Side-chain changes in a nanobody against a Hymenobacter ASCH/PUA domain protein

Target, an ASCH/PUA domain-containing protein from Hymenobacter: MTTSLTSYSDAIAPQFQITDPTHRQTHDLKTWPECFAAVKAGNKPFDVRRNEENFQVGDLLMLREFDPDTEQYTGRTITRWVSYVLQGGLFGVQPDWCVLGFSELAPIPTGMTDIRLW

Starting nanobody, numbered sequentially along the chain: QVQLVESGGGSVQAGGSLRLSCAASGNTYRILTMGWFRQAPGKEREGVAALDRVGGNTYYADSVKGRFTVSLDNAKNTVYLQMNSLKPEDTALYYCAAAPSFDSTTLFDPGEYDYWGQGTQVTVSA

The two are predicted to dock like this:
Amino acid sequence: MTTSLTSYSDAIAPQFQITDPTHRQTHDLKTWPECFAAVKAGNKPFDVRRNEENFQVGDLLMLREFDPDTEQYTGRTITRWVSYVLQGGLFGVQPDWCVLGFSELAPIPTGMTDIRLW
Amino acid sequence: QVQLVESGGGSVQAGGSLRLSCAASGNTYRILTMGWFRQAPGKEREGVAALDRVGGNTYYADSVKGRFTVSLDNAKNTVYLQMNSLKPEDTALYYCAAAPSFDSTTLFDPGEYDYWGQGTQVTVSA
């Protein structure tokens, strides 16, 4: 961030708006059956992985169930909204990794991109 | 809030076709699943077709596979149900439904949908 944390609206508002869901990134994530079941049950509202796809709040995760025994996708899919991204390098998370928080509901835009303190 | 308005219902003879429309308005960017349900007199509401707005896949009840096609026009925020080779058994009140989530295993569960239209009547005569 070079100018995005100031209070002037031009640097914050355009970068933070969710104006058109057809323009957000969608990430296709292989999900093992145990993890898929936990997500479906509501017990696992997060995922930990390398940040190789530039995950952003407001992105969509297509969690596709993958059976490692047959080495095939089962055809079951759950789609979730990225609600939070904890970048690695702190709290014991490796620097090239991240923690993705996700939700069934689209994240609420904060508008001015006020404070991202977490 | 999302509002759904169906149109295109009517009466048709068996073997005919109808196209239903469902215009979505309001905060539609949050909708990931669109579905069509129907309810015949004296029967329970049943799922007919569903569309994954993100992945693009469509899903159909066995009773309508090969005859019905669901599609989406994102520019108009409108979902269509093309119904071909109609049978008297297709007579029902047809509902459009929308959900802010997607789960391929529960697409025909009415309880998974948050928003509903008022319905449009389809009547198929022998």

Every structure and every effect on binding reported here comes from computation, not from experiment.

Variant 1. Changing Leu32 to Phe yields a binder predicted to grip the target far less firmly than the starting design, which remains the template. Leu32, in the binder's CDR1, packs against Leu60 and Trp81 on the target's strands. With Phe there, the complex has no reliable modelled arrangement. The ring is just as hydrophobic but larger and more rigid, so the shape of the side chain may matter here.

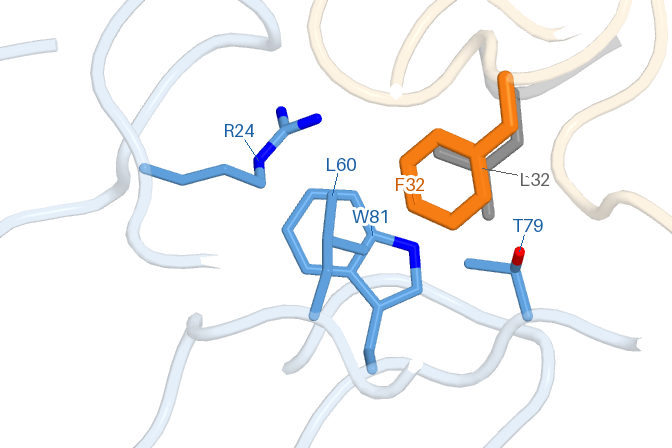
Leu32 to Phe near target Arg24, Leu60, Thr79 and Trp81, with the old side chain in gray, the new one in orange and target residues in blue. Throughout, dashed lines are the polar contacts of just the one model drawn; the text goes by what most predictions agree on, which may be fewer bonds.

Variant 2. The Val54 to Ile change severely compromises predicted affinity and is dropped. In the template, this CDR2 valine rests on the target's strand residues Thr26, Leu60 and Met62. Ile adds only one carbon, yet the variant cannot be placed on the target with confidence. One plausible reading is that this surface leaves little room for a longer side chain.

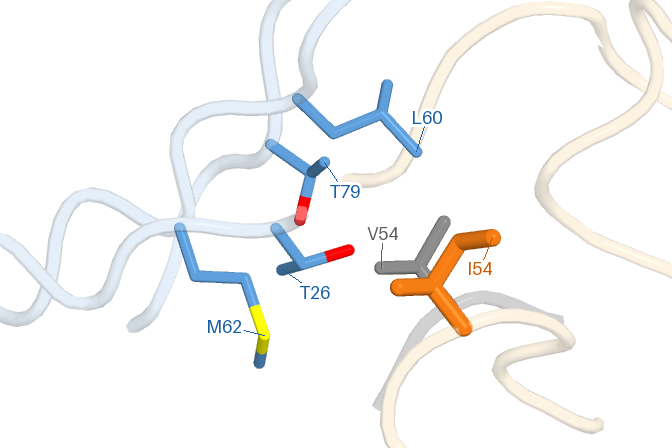
Val54 to Ile, with target Thr26, Leu60, Met62 and Thr79.

Variant 3. Carrying Ser104 to Trp, the modelled complex appears much less stable than the template, so Ser stays. This CDR3 serine hydrogen-bonds to the backbone of target Thr77, including a bond from its own backbone. No dependable binding position emerges for the Trp variant. A bulky indole probably cannot fit where the two main chains run so close, and it also removes the small hydroxyl group.

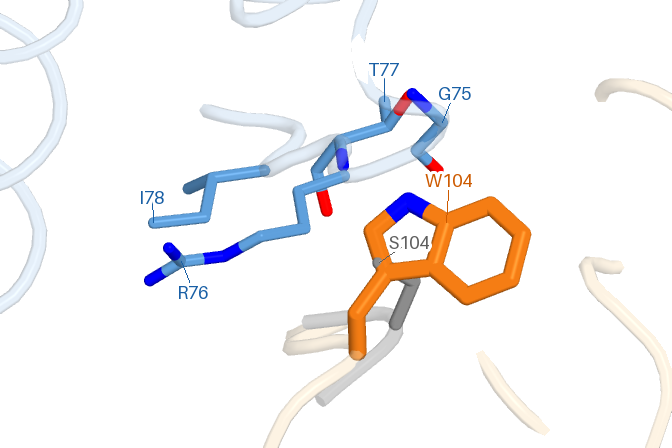
Ser104 to Trp, with the variant laid onto the template's pose beside target Gly75, Arg76, Thr77 and Ile78.

Variant 4. The short version for Asp103 to Ser: likely much worse binding, and the template stands. Asp103 in CDR3 forms a salt bridge with Lys40, on a target helix, and lies against target Ile78. With Ser, the binder's placement becomes uncertain. Ser is shorter and neutral, which suggests that the charge pairing with the lysine helps hold the loop in place.

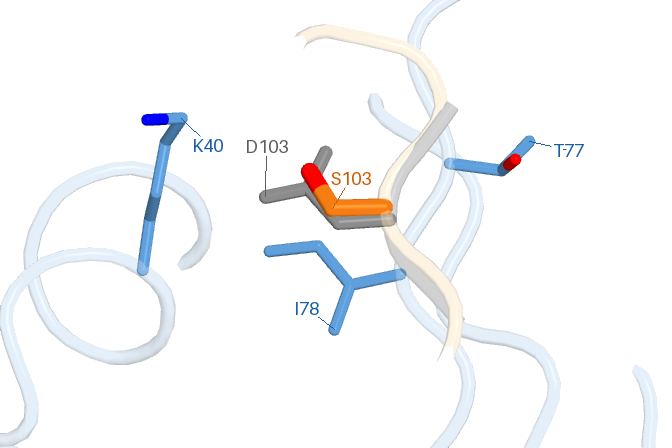
Asp103 to Ser, with target Lys40, Thr77 and Ile78.

Variant 5. The binder bearing Arg30 to Trp performs about like the template in the prediction, and the change is not kept. Arg30 in CDR1 touches Ala106 in a target loop. Trp preserves that contact and also reaches target Trp81, while the binder's Tyr29 now packs against and hydrogen-bonds to target Arg24. The added contacts bring no clear benefit, and the positive charge at position 30 seems dispensable.

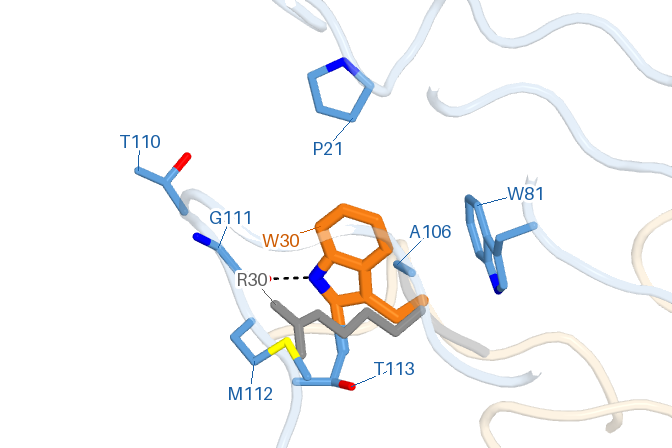
Arg30 to Trp, with target Pro21, Trp81, Ala106 and the stretch from Thr110 to Thr113.

Variant 6. On this prediction, Thr105 to Ser would make binding essentially no different, so the template keeps Thr. The CDR3 threonine hydrogen-bonds to target Lys40 and leans on target Arg76, whereas Ser only grazes them. Since loosening these contacts costs so little, the neutral threonine apparently draws little from its positively charged neighbours.

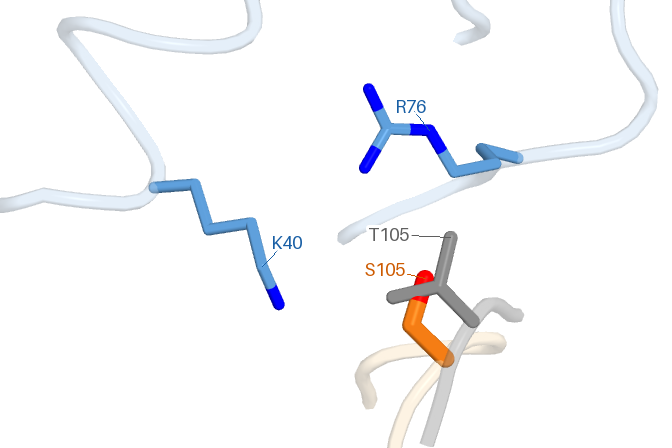
Thr105 to Ser, with target Lys40 and Arg76.

Variant 7. Changing Leu32 to Glu yields a binder expected to hold the target far less firmly than the template, and it is set aside. Leucine's packing against target Leu60 and Trp81 gives way to a complex with no trustworthy geometry. Burying a carboxylate against these nonpolar side chains is probably costly. Together with the Phe result, this suggests that position 32 needs both hydrophobic character and a suitable size.

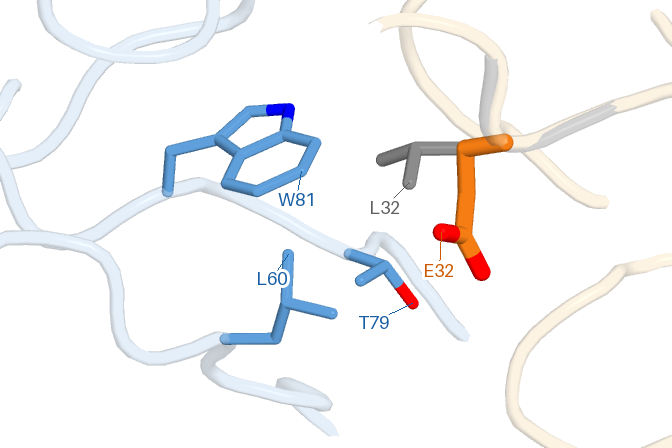
Leu32 to Glu, with the variant laid onto the template's pose beside target Leu60, Thr79 and Trp81.

Variant 8. The Asp103 to Arg change sharply lowers predicted affinity and is not carried forward. It replaces the salt-bridge partner of target Lys40 with a long side chain of the same charge as the lysine, and the binder finds no convincing position. Repulsion and crowding near target Ile78 may contribute, but neutral Ser also fares badly, so losing the acid is the simplest explanation for both.

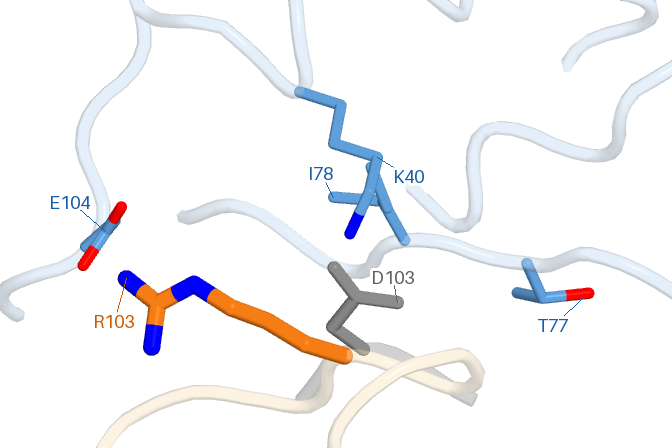
Asp103 to Arg, with the variant laid onto the template's pose beside target Lys40, Thr77, Ile78 and Glu104.

Variant 9. With Ser101 changed to Thr, the computed complex appears more stable than the template, and this variant becomes the new template. Ser101 in CDR3 hardly reaches Glu104 in a target loop, while Thr packs against it. The extra methyl group plausibly closes a small gap while the side chain keeps its hydroxyl, a reasonable match for a charged neighbour.

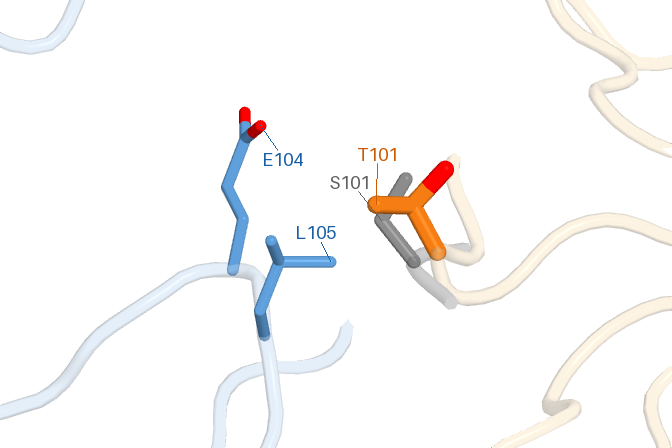
Ser101 to Thr, with target Glu104 and Leu105.

Variant 10. For Pro100 to Leu, the short version is likely better binding, and Leu100 joins Thr101 in the template. At this CDR3 position, both Pro and Leu pack against Leu105 in the same target loop. Elsewhere, the binder's Leu32 loses its contact with target Leu60, so the contacts alone do not explain the gain. Leucine may fit its nonpolar partner better, or removing the proline ring may let the backbone settle differently.

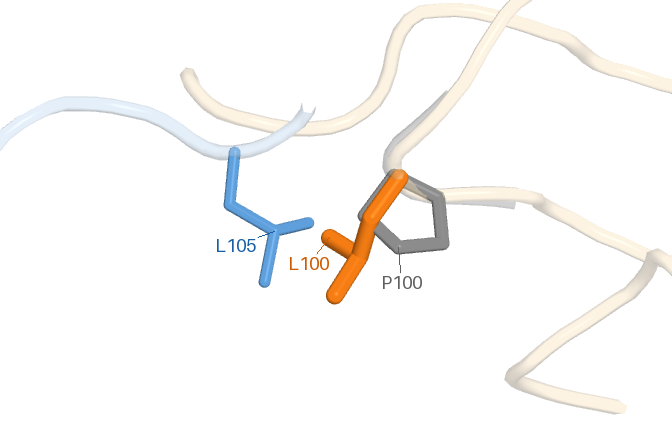
Pro100 to Leu, with target Leu105.

Variant 11. The binder bearing Phe102 to Leu falls far short of the template in predicted binding, so Phe is retained. Phe102 in CDR3 lies across the target's strand residues Thr77 and Thr79, and its backbone hydrogen-bonds to that of Thr79. Leu keeps the backbone bond and the packing on Thr79 but loses Thr77. The binder's Leu32 regains target Leu60, evidently without making up the difference. The broad, flat ring seems to cover this strand in a way that a branched side chain cannot.

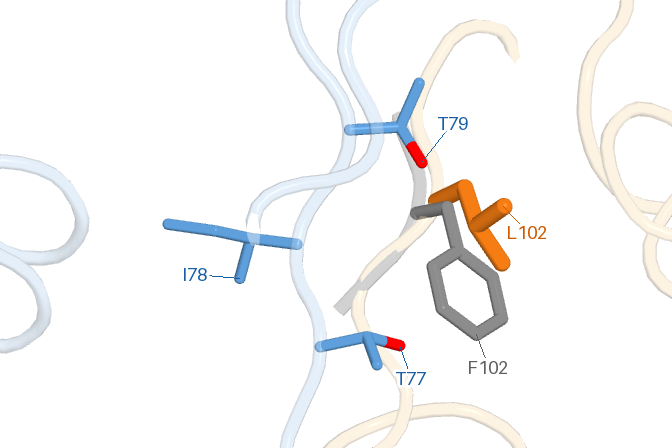
Phe102 to Leu, with target Thr77, Ile78 and Thr79.

Variant 12. By the calculation, Thr105 to Asp would make binding stronger, and the template now carries Leu100, Thr101 and Asp105. Where Thr offers a hydrogen bond to target Lys40 and packing on target Arg76, Asp packs against both and forms salt bridges with them. A carboxylate complements this basic patch, which would explain why Asp helps while exchanging one neutral hydroxyl residue for another makes little difference.

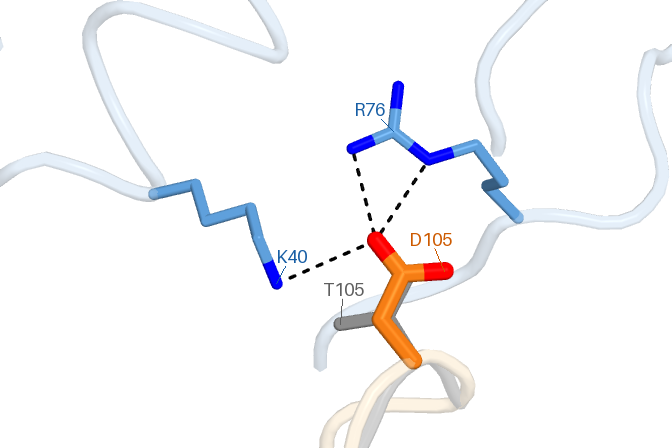
Thr105 to Asp, with target Lys40 and Arg76.

Variant 13. Changing Asp105 to Ile gives a binder with a much weaker predicted grip than the template, which keeps Asp. Ile still rests against target Arg76, but the salt bridges and the contact with target Lys40 disappear. The binder's Leu32 again touches target Leu60. Across Thr, Ser, Asp and Ile, the results suggest that position 105 is rewarded for pairing with the positive charges, and that nonpolar packing is no substitute.

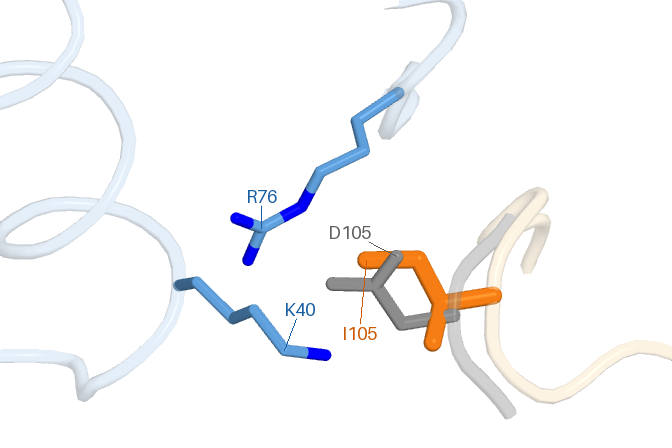
Asp105 to Ile, with target Lys40 and Arg76.

Variant 14. The Val54 to Gly change largely spares predicted affinity, and with no gain the template is unchanged. Valine's packing on target Thr26, Leu60 and Met62 is lost, and the glycine backbone hydrogen-bonds to Thr26 instead. The binder's Tyr29 also gains a backbone hydrogen bond to target Arg24, and its Leu32 contacts target Leu60. These adjustments may offset the missing side chain. Set beside the Ile result on the earlier template, position 54 seems to tolerate shrinking much better than growing.

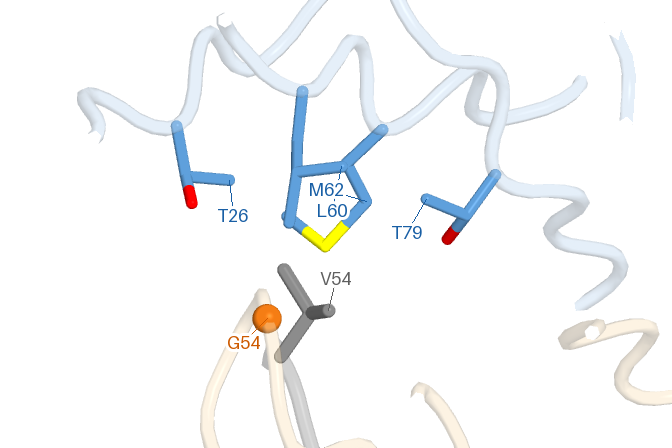
Val54 to Gly, with target Thr26, Leu60, Met62 and Thr79.

Variant 15. Carrying Phe102 to Ser, the complex appears less stable than the template in the model, and the change is discarded. The backbone hydrogen bond to target Thr79 survives, but the ring's packing on Thr77 and Thr79 is gone. The binder's Val54 now touches target Thr79, and its Leu32 touches target Leu60. Both replacements at position 102 keep the backbone bond and still lose ground, which points to the ring itself. The contacts do not clearly explain why Ser costs less than Leu.

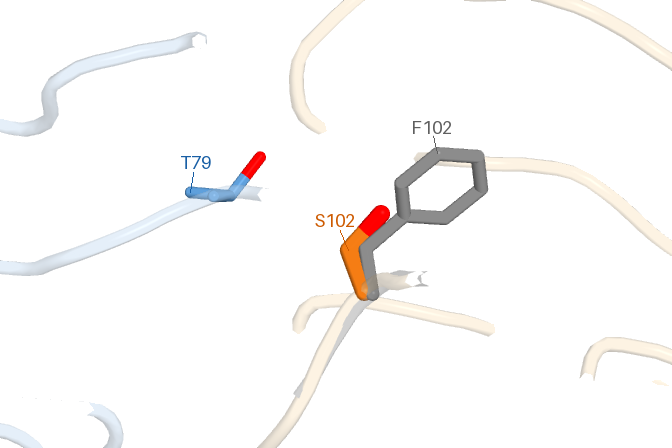
Phe102 to Ser, with the template binder laid onto the variant's pose beside target Thr79.

The best design is the template from variant 12, combining Pro100 to Leu, Ser101 to Thr and Thr105 to Asp, all in CDR3. It is predicted to bind far better than the starting nanobody, with a confidently modelled interface. Some unchanged binder residues also sit differently: Tyr29 rests on target Pro21, Trp81 and Trp118 in place of Ile18, and Leu32 on target Thr79 and Trp81.

Final sequence: QVQLVESGGGSVQAGGSLRLSCAASGNTYRILTMGWFRQAPGKEREGVAALDRVGGNTYYADSVKGRFTVSLDNAKNTVYLQMNSLKPEDTALYYCAAALTFDSDTLFDPGEYDYWGQGTQVTVSA

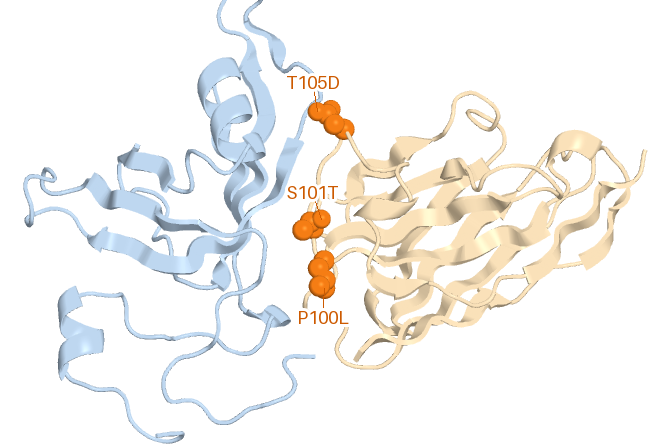
The whole final complex, with the target in pale blue, the binder in pale orange and the side chains that differ from the start as orange spheres.

Against this target, the predictions favor a CDR3 that runs along the strand from Thr77 to Thr79, held by backbone hydrogen bonds from binder positions 102 and 104. They favor the aromatic Phe at 102, the small Ser at 104, and aspartates at 103 and 105 to meet the target's Lys40 and Arg76. Binder Leu100 and Thr101 add favorable packing on the target loop at Leu105 and Glu104. On the nonpolar surface around target Leu60, Met62 and Trp81, the predictions favor Leu at binder position 32 and nothing larger than Val at 54, while position 30 accepts either Arg or Trp. They argue against extra bulk at 32, 54 or 104, an acid at 32, removing the ring at 102, and giving up the negative charge at 103 or 105.